Substitutions in a nanobody against acylphosphatase

The target is acylphosphatase from Braconidae: MQNNIGLDFEVFGRVQGVFFRKYTQKKAEELFIKGWCMNTKEGSVVGRLEGDKQKIEEMKEWLRVTGSPQSSIVDVKFKNEQIIDKINYPNFAIKK

The starting nanobody, numbered sequentially rather than by an antibody scheme: EVQLVESGGGLVQAGGSLRLSCVASGINIDNDYTAWYRQPPGNERDWVATIYYDGEMYADSVKGRFTVSRDNAKNTLYLQMNSLEPEDTATYYCWDFRHDIWGQGTLVTVSS

The two are predicted to dock like this:
């Protein structure tokens, strides 16, 4: 019945200074996923994804395995995953 | 013994203001990103606002009326709610990203 999913994520590894947020935004736009991402002071990238369940699963796999060309992903954590009634963001934004 | 505890809810007239608190114990929230959600009666939990080390974000329905802030010395997150409307009636929860933990909630009722 429900097919929109929201979740928060954190990506660990060599993911800052390698255009990771820009490639994440581009991939999210391809999948019609809304949300945001940003660098943390600890060297990871965190963010929020909201979109169609099947597209969210594709995005999760991309975050686990692919990332930006120069990145090296060590781990990804997904949290607060839930069915959502509405999409809360108009686009996928990069936050400072 | 990790815990988030919300307080400050109650009954308020439309147009009024209320400040909610979320006190953290067993964790430090001063550099985490944390969020306020609300669950209207009979409905799903909706996102309200997020605060992170260098900014805040708000749902469209509360922009300009609600302000999220924190007091690092008290390990406490706040939600200042102004110009309250009956549709703001809900149980309000705080959530901490790093520990993936929710508070028990505090009820806000806005009467016309």
């Amino acid at each position: 019945m429900q097919n929109n999913i929201g979740l928060d994520f954190e990506v660990f590894g060599r993911v800052q200074g390698v255009f990771f947020r820009k490639y994440t935004q581009k991939k999210a736009e391809e999948l019609f996923i809304k949300g945001w991402c940003m660098n943390t002071k600890e060297g990871s990238v965190v963010g929020r994804l909201e979109g169609d369940k099947q597209k969210i699963e594709e995005m999760k796999e991309w975050l686990r395995v692919t990332g930006s060309p120069q990145s090296s992903i060590v781990d990804v954590k997904f949290k607060n995953e839930q069915i959502i009634d509405k999409i809360n963001y108009p686009n996928f934004a990069i936050k400072k | 013994e990790v815990q988030l505890v919300e307080s400050g809810g109650g009954l308020v007239q439309a147009g009024g203001s209320l400040r909610l608190s979320c006190v953290a114990s067993g964790i430090n929230i001063d550099n985490d990103y944390t969020a306020w959600y609300r669950q209207p009666p009979g409905n799903e939990r909706d996102w309200v606002a997020t605060i992170y080390y260098d900014g805040e974000m708000y749902a469209d329905s509360v922009k300009g009326r609600f302000t999220v802030s924190r007091d690092n010395a008290k390990n406490t997150l706040y939600l200042q709610m102004n110009s309250l409307e009956p549709e703001d009636t809900a149980t309000y929860y705080c959530w901490d990203f790093r520990h993936d933990i929710w508070g028990q909630g505090t009820l806000v009722t806005v009467s016309s």

Nothing here is measured; every structure and outcome is a computed prediction.

1. Q: Y52V+H99G: good idea or bad idea for binding? A: Bad idea; predicted binding drops sharply. In the starting binder, Y52 in CDR2 rests against target M38, while H99 in CDR3 has no lasting contact. The variant cannot be placed reliably on the target. A smaller side chain at 52 or a loop loosened by glycine could be responsible.

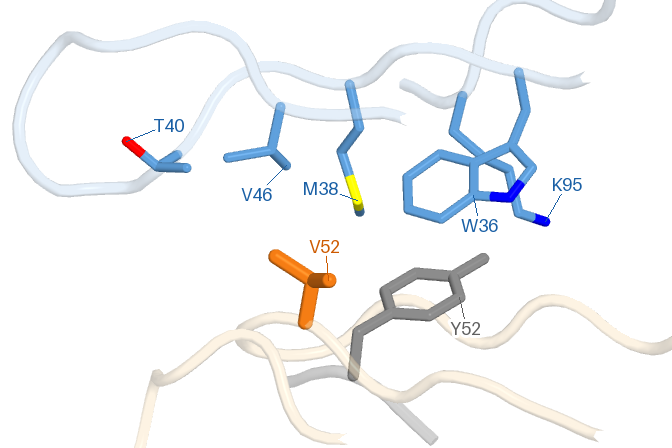
Y52V near target W36, M38 and V46, with the old side chain gray, the new one orange and target residues blue. Throughout, dashed lines are the polar contacts of just the one model drawn; only those that persist from model to model count as bonds in the text.

2. Q: Does M57A+R98E render the binder less effective at binding the target? A: Yes, far less effective in the prediction. Binder M57 in CDR2 lies against target W36, and binder R98 in CDR3 makes a backbone hydrogen bond with target K79. No convincing complex emerges afterwards. Alanine may be too short to cover the tryptophan, and the charge reversal may also contribute.

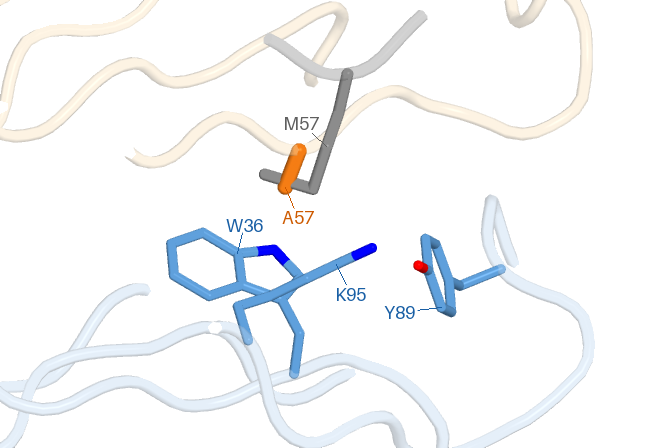
M57A beside target W36, Y89 and K95.

3. Q: Would the Y52V+R98K variant be expected to bind less well than the incumbent, the best design so far? A: No; much better binding is predicted, and both substitutions are carried forward. Binder V52 keeps the contact with target M38 and adds V46, a nonpolar pair well suited to valine. Binder K98 only grazes target K79, without the earlier hydrogen bond. Elsewhere, binder Y33 now meets target G47 and hydrogen-bonds to its backbone, binder Y37 gains a hydrogen bond to target D8, and binder F97 leaves target V46. The smaller valine may let the surfaces settle closer, though neither substitution is tested alone. Its presence here turns suspicion in design 1 toward H99G.

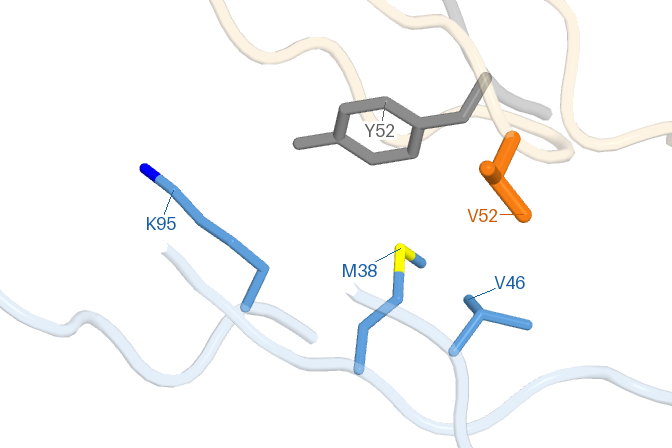
Y52V with target M38, V46 and K95.

4. Q: Is complex formation favoured or disfavoured by Y33F+D100Y? A: Strongly disfavoured, as modelled. Binder Y33 in CDR1 touches target D8, W36, V46 and G47, hydrogen-bonding to D8 and the G47 backbone; binder D100 in CDR3 leans on target K79. The variant has no dependable binding geometry. Phenylalanine lacks the hydrogen-bonding hydroxyl, and D100Y removes a negative charge beside a lysine, so either could be costly.

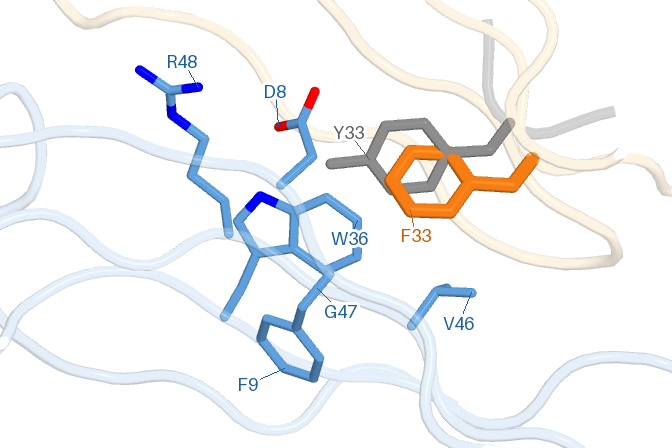
Y33F among target D8, W36, V46 and G47.

5. Q: What about Y58H+W95G: good idea or bad? A: Bad; computed affinity falls steeply. Binder W95 in CDR3 presses against target D8, K79 and N80, while binder Y58 in CDR2 merely brushes target N88 and Y89. The variant sits differently, with neither new residue holding a contact. Losing the broad tryptophan ring seems the likelier cause, since glycine offers nothing to fill its space.

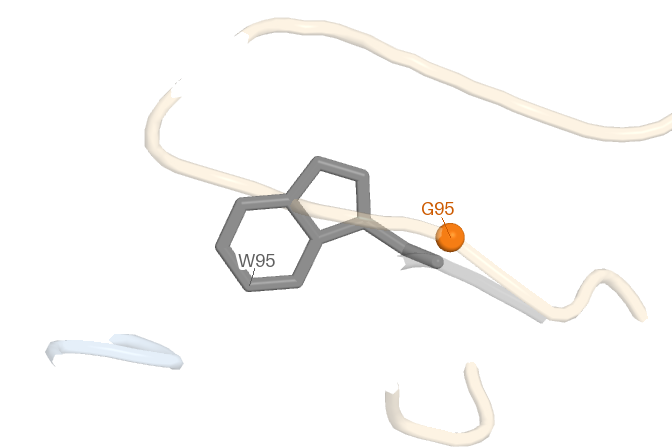
W95G, with the old binder laid onto the new pose and no target residue near enough to draw.

6. Q: Does Y33I+A59V make the binder less effective? A: Yes, it is predicted to be much less effective. Isoleucine has neither the ring nor the hydroxyl that binder Y33 presents to target D8, W36 and G47. Valine adds bulk where binder A59 in CDR2 already meets target N88. Either could spoil the fit, but the variant's placement is too uncertain to show new contacts.

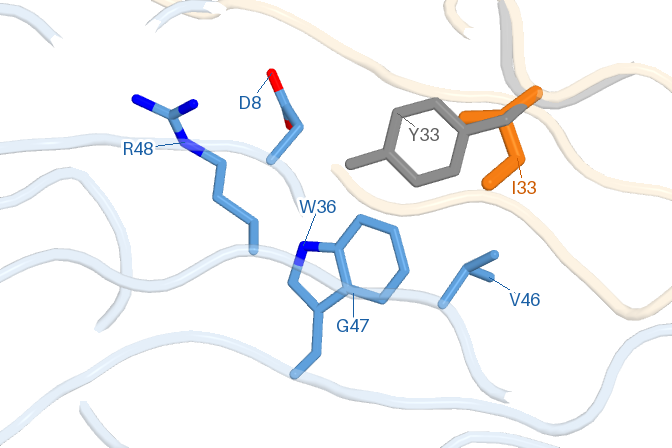
Y33I, with the variant laid onto the earlier design's pose, near target D8, W36 and G47.

7. Q: Is Y33M+M57L predicted to bind less well than the incumbent? A: Yes, far weaker binding is expected, and no clear docking arrangement appears. Methionine at binder position 33 is unlikely to reproduce the hydrogen bonds to target D8 and G47. At 57, branched leucine may fit against target W36 and K95 less easily than the flexible methionine does.

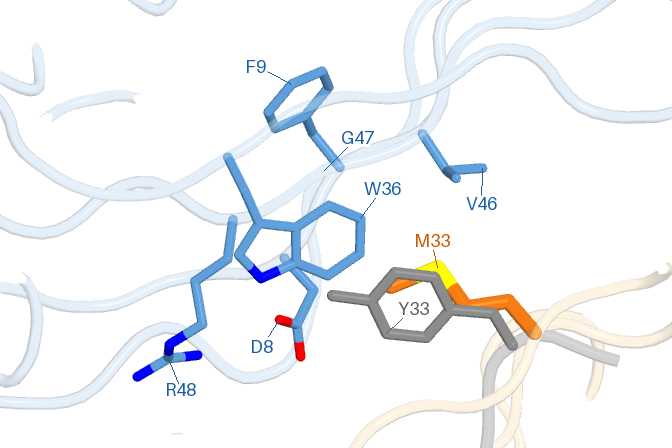
Y33M alongside target D8, W36, V46 and G47.

8. Q: Does Y58H+F97I favour or disfavour complex formation? A: It heavily disfavours it, by prediction. Binder F97 in CDR3 lies across the target strand residues D8, F9, E10, K77 and K79, with a backbone hydrogen bond to K79. The new contacts cannot be assigned with confidence. Since binder Y58 only skims the target, losing the flat ring at 97 is the more plausible explanation.

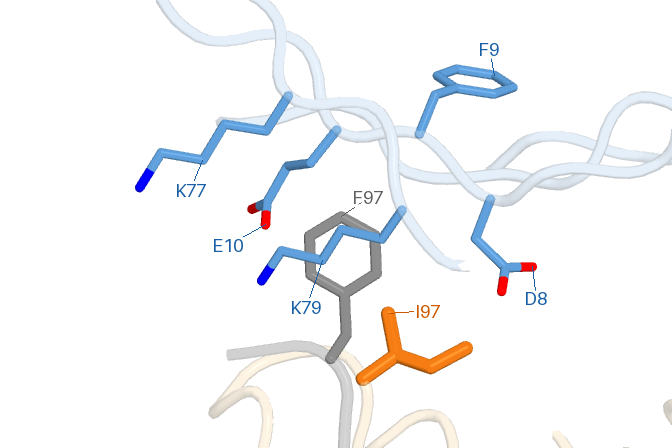
F97I with target D8, F9, E10, K77 and K79.

9. Q: Now Y33R+T50I: good idea or bad idea? A: Bad idea; predicted binding is far weaker, with no settled pose. In the incumbent, binder Y33 and the CDR2 residue T50 both touch target W36. Arginine could in principle pair with target D8, but probably cannot copy the fit of tyrosine, and the larger isoleucine may crowd the same patch.

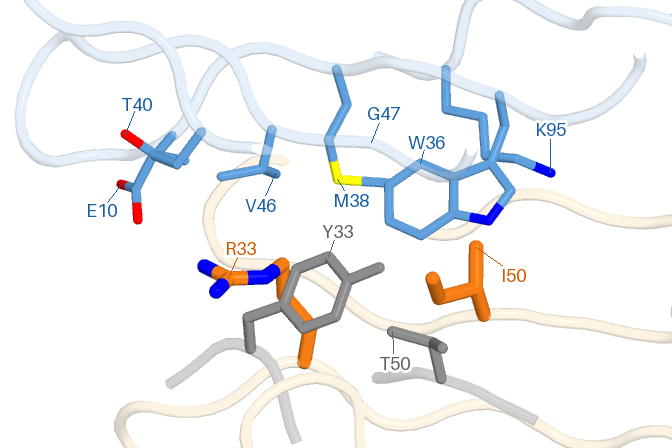
Y33R+T50I near target E10, W36, M38, V46 and G47.

10. Q: Does Y53H+H99Y render the binder less effective? A: No, more effective as modelled, and this design becomes the incumbent. Binder Y53 in CDR2 simply rests on target K41. H53 touches target M38, T40 and K41, and hydrogen-bonds to E42 and the K41 backbone. A compact ring that can donate and accept hydrogen bonds seems well matched to this polar loop. Binder position 99 has no persistent contact before or after, so the contacts point to histidine, although the paired substitutions leave the credit unproven.

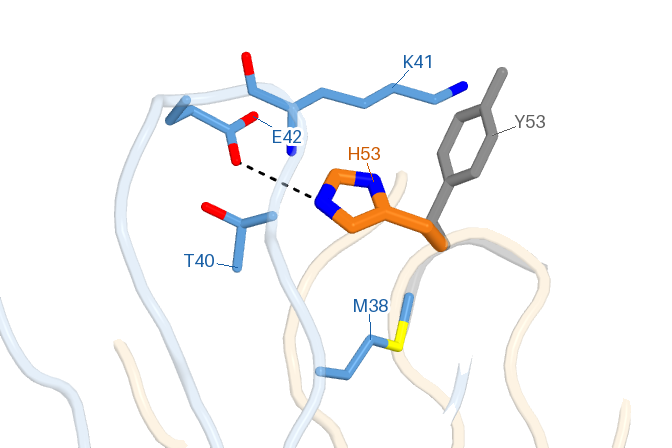
Y53H beside target M38, T40, K41 and E42.

11. Q: Would the M57Y+F97Y variant be expected to bind less well than the incumbent? A: Yes, much weaker binding is predicted. Binder M57 lies against target W36 and K95, where a rigid ring may be too bulky. F97Y keeps the ring that spans target D8 to E10, K77 and K79, but adds a hydroxyl needing room and a partner. With no trustworthy complex to inspect, both explanations remain inferences.

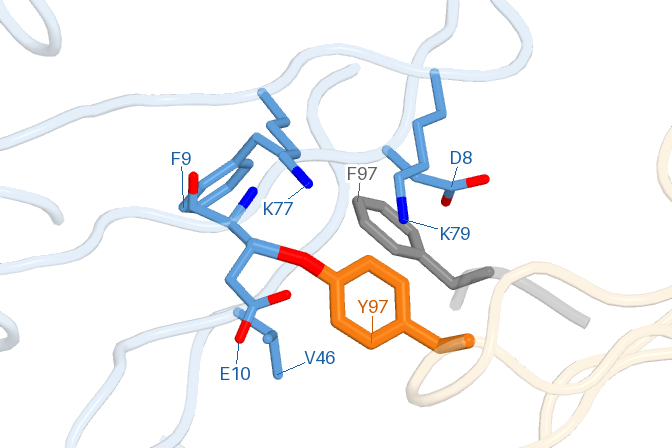
F97Y among target D8, F9, E10, K77 and K79.

12. Q: Is complex formation favoured or disfavoured by V52I+M57F? A: Greatly disfavoured in the computation, which leaves the binder's position unresolved. Both substitutions enlarge CDR2 side chains that already touch the target, V52 at target M38 and V46, and M57 at target W36 and K95. Both replacements are nonpolar, suggesting that size and shape matter here beyond hydrophobicity.

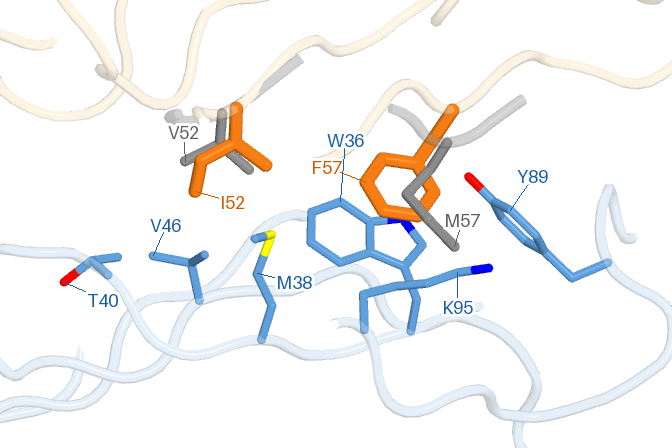
V52I+M57F with target W36, M38, V46 and K95.

13. Q: And V52L+E56Q: good or bad for binding? A: Bad; predicted affinity drops a long way, and no reliable interface forms. Leucine is longer than valine and branches farther out, so it may sit poorly against target M38 and V46. Binder E56 in CDR2 scarcely reaches target K95, but neutralising it could still remove a useful attraction.

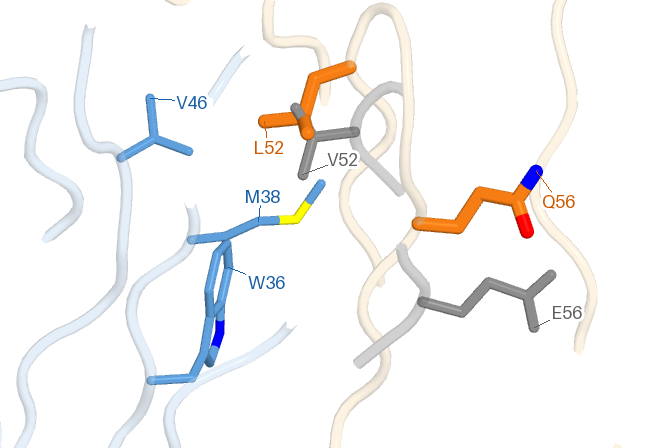
V52L+E56Q near target W36, M38 and V46.

14. Q: Does H53Y+F97I leave the binder less effective? A: Yes, far less so by prediction, with no convincing placement. Returning to tyrosine probably gives up the hydrogen bonds from binder H53 to target K41 and E42. Yet design 3 docks well with Y53, so the loss of the F97 ring from the target's strands, shared with design 8, is the stronger suspect.

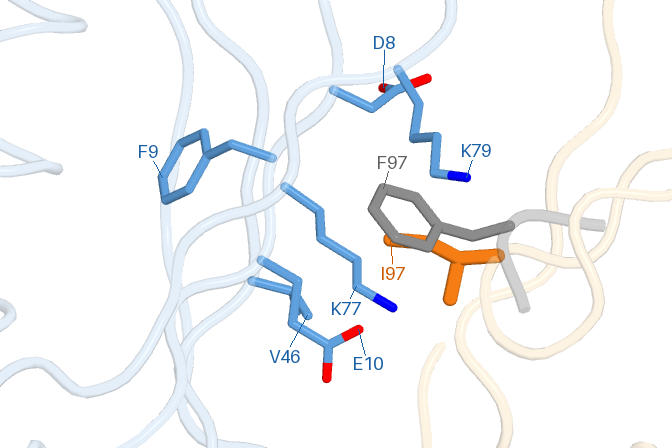
F97I beside target D8, F9, E10, V46, K77 and K79.

15. Q: Is Y58Q+F97L expected to bind less well than the incumbent? A: Yes, weaker binding is predicted. Binder Q58 brushes target N88 and Y89 just as tyrosine does. Binder L97, however, retains only target E10 from the broad phenylalanine footprint and loses the backbone hydrogen bond to target K79. Binder E44 also parts from target D85, and binder H53 loses its hydrogen bond to target E42. A new salt bridge between binder D100 and target K79 apparently does not compensate.

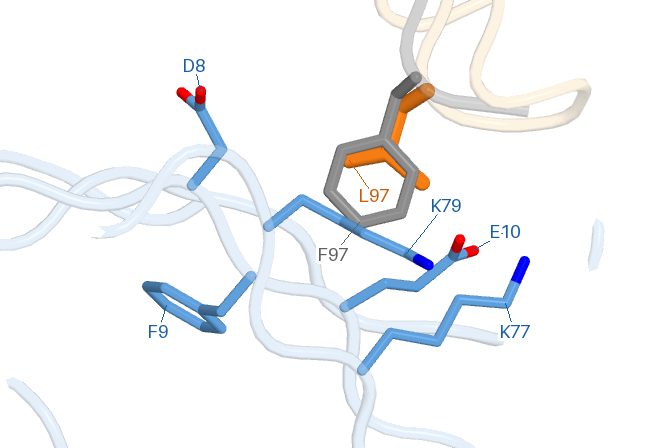
F97L with target D8, F9, E10, K77 and K79.

16. Q: Is formation of the complex favoured or disfavoured by V52I+M57H? A: Strongly disfavoured in the prediction, and the new contacts cannot be read reliably. Isoleucine again adds bulk by target M38 and V46, while histidine puts a polar ring where methionine meets target W36 and K95. Designs 12 and 16 share V52I, but both also replace binder M57, so the cause remains open.

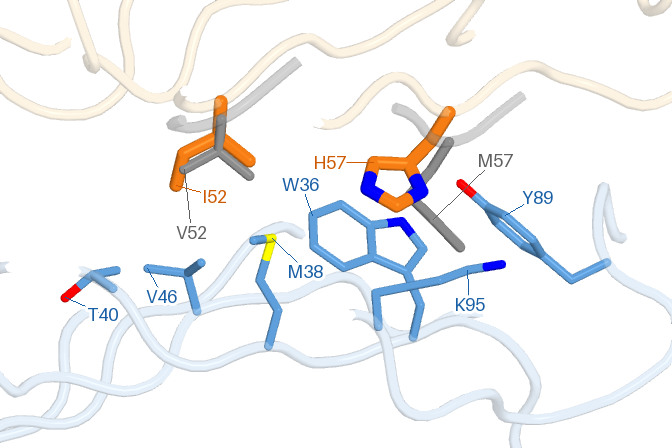
V52I+M57H near target W36, M38, V46 and K95.

The best overall is design 10, which carries Y52V+Y53H+R98K+H99Y and is predicted to bind far better than the start, with a confidently modelled interface: EVQLVESGGGLVQAGGSLRLSCVASGINIDNDYTAWYRQPPGNERDWVATIVHDGEMYADSVKGRFTVSRDNAKNTLYLQMNSLEPEDTATYYCWDFKYDIWGQGTLVTVSS

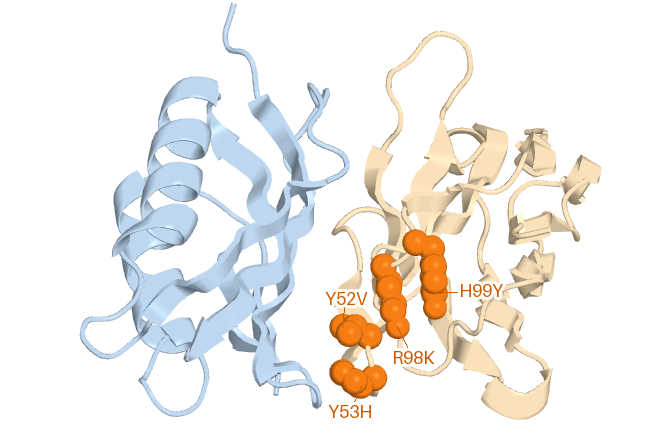
The whole final complex, with the target pale blue, the binder pale orange and side chains that differ from the start as orange spheres.

What does this target want from a binder? The predictions favour aromatic side chains against its strands: tyrosine at binder position 33, hydrogen-bonding to target D8 and G47; tryptophan at 95, against target D8, K79 and N80; and phenylalanine at 97, spanning target D8 to E10, K77 and K79. In CDR2 they favour a small nonpolar valine at 52 for target M38 and V46, a hydrogen-bonding histidine at 53 for target K41 and E42, and a flexible methionine at 57 for target W36 and K95. The framework also takes part, although these positions are never varied: binder Y37 hydrogen-bonds to target D8, R48 and N80, and binder W47 lies against target R48, N88 and Y89.

The predictions argue against replacing binder Y33, M57 or F97, even with similar residues, against enlarging V52, and against glycine at 95 or 99. Because every substitution is tested with a partner, these preferences are inferred from pairs. Together they favour keeping the aromatic contacts intact, with compact, closely fitting side chains at binder positions 52 and 53.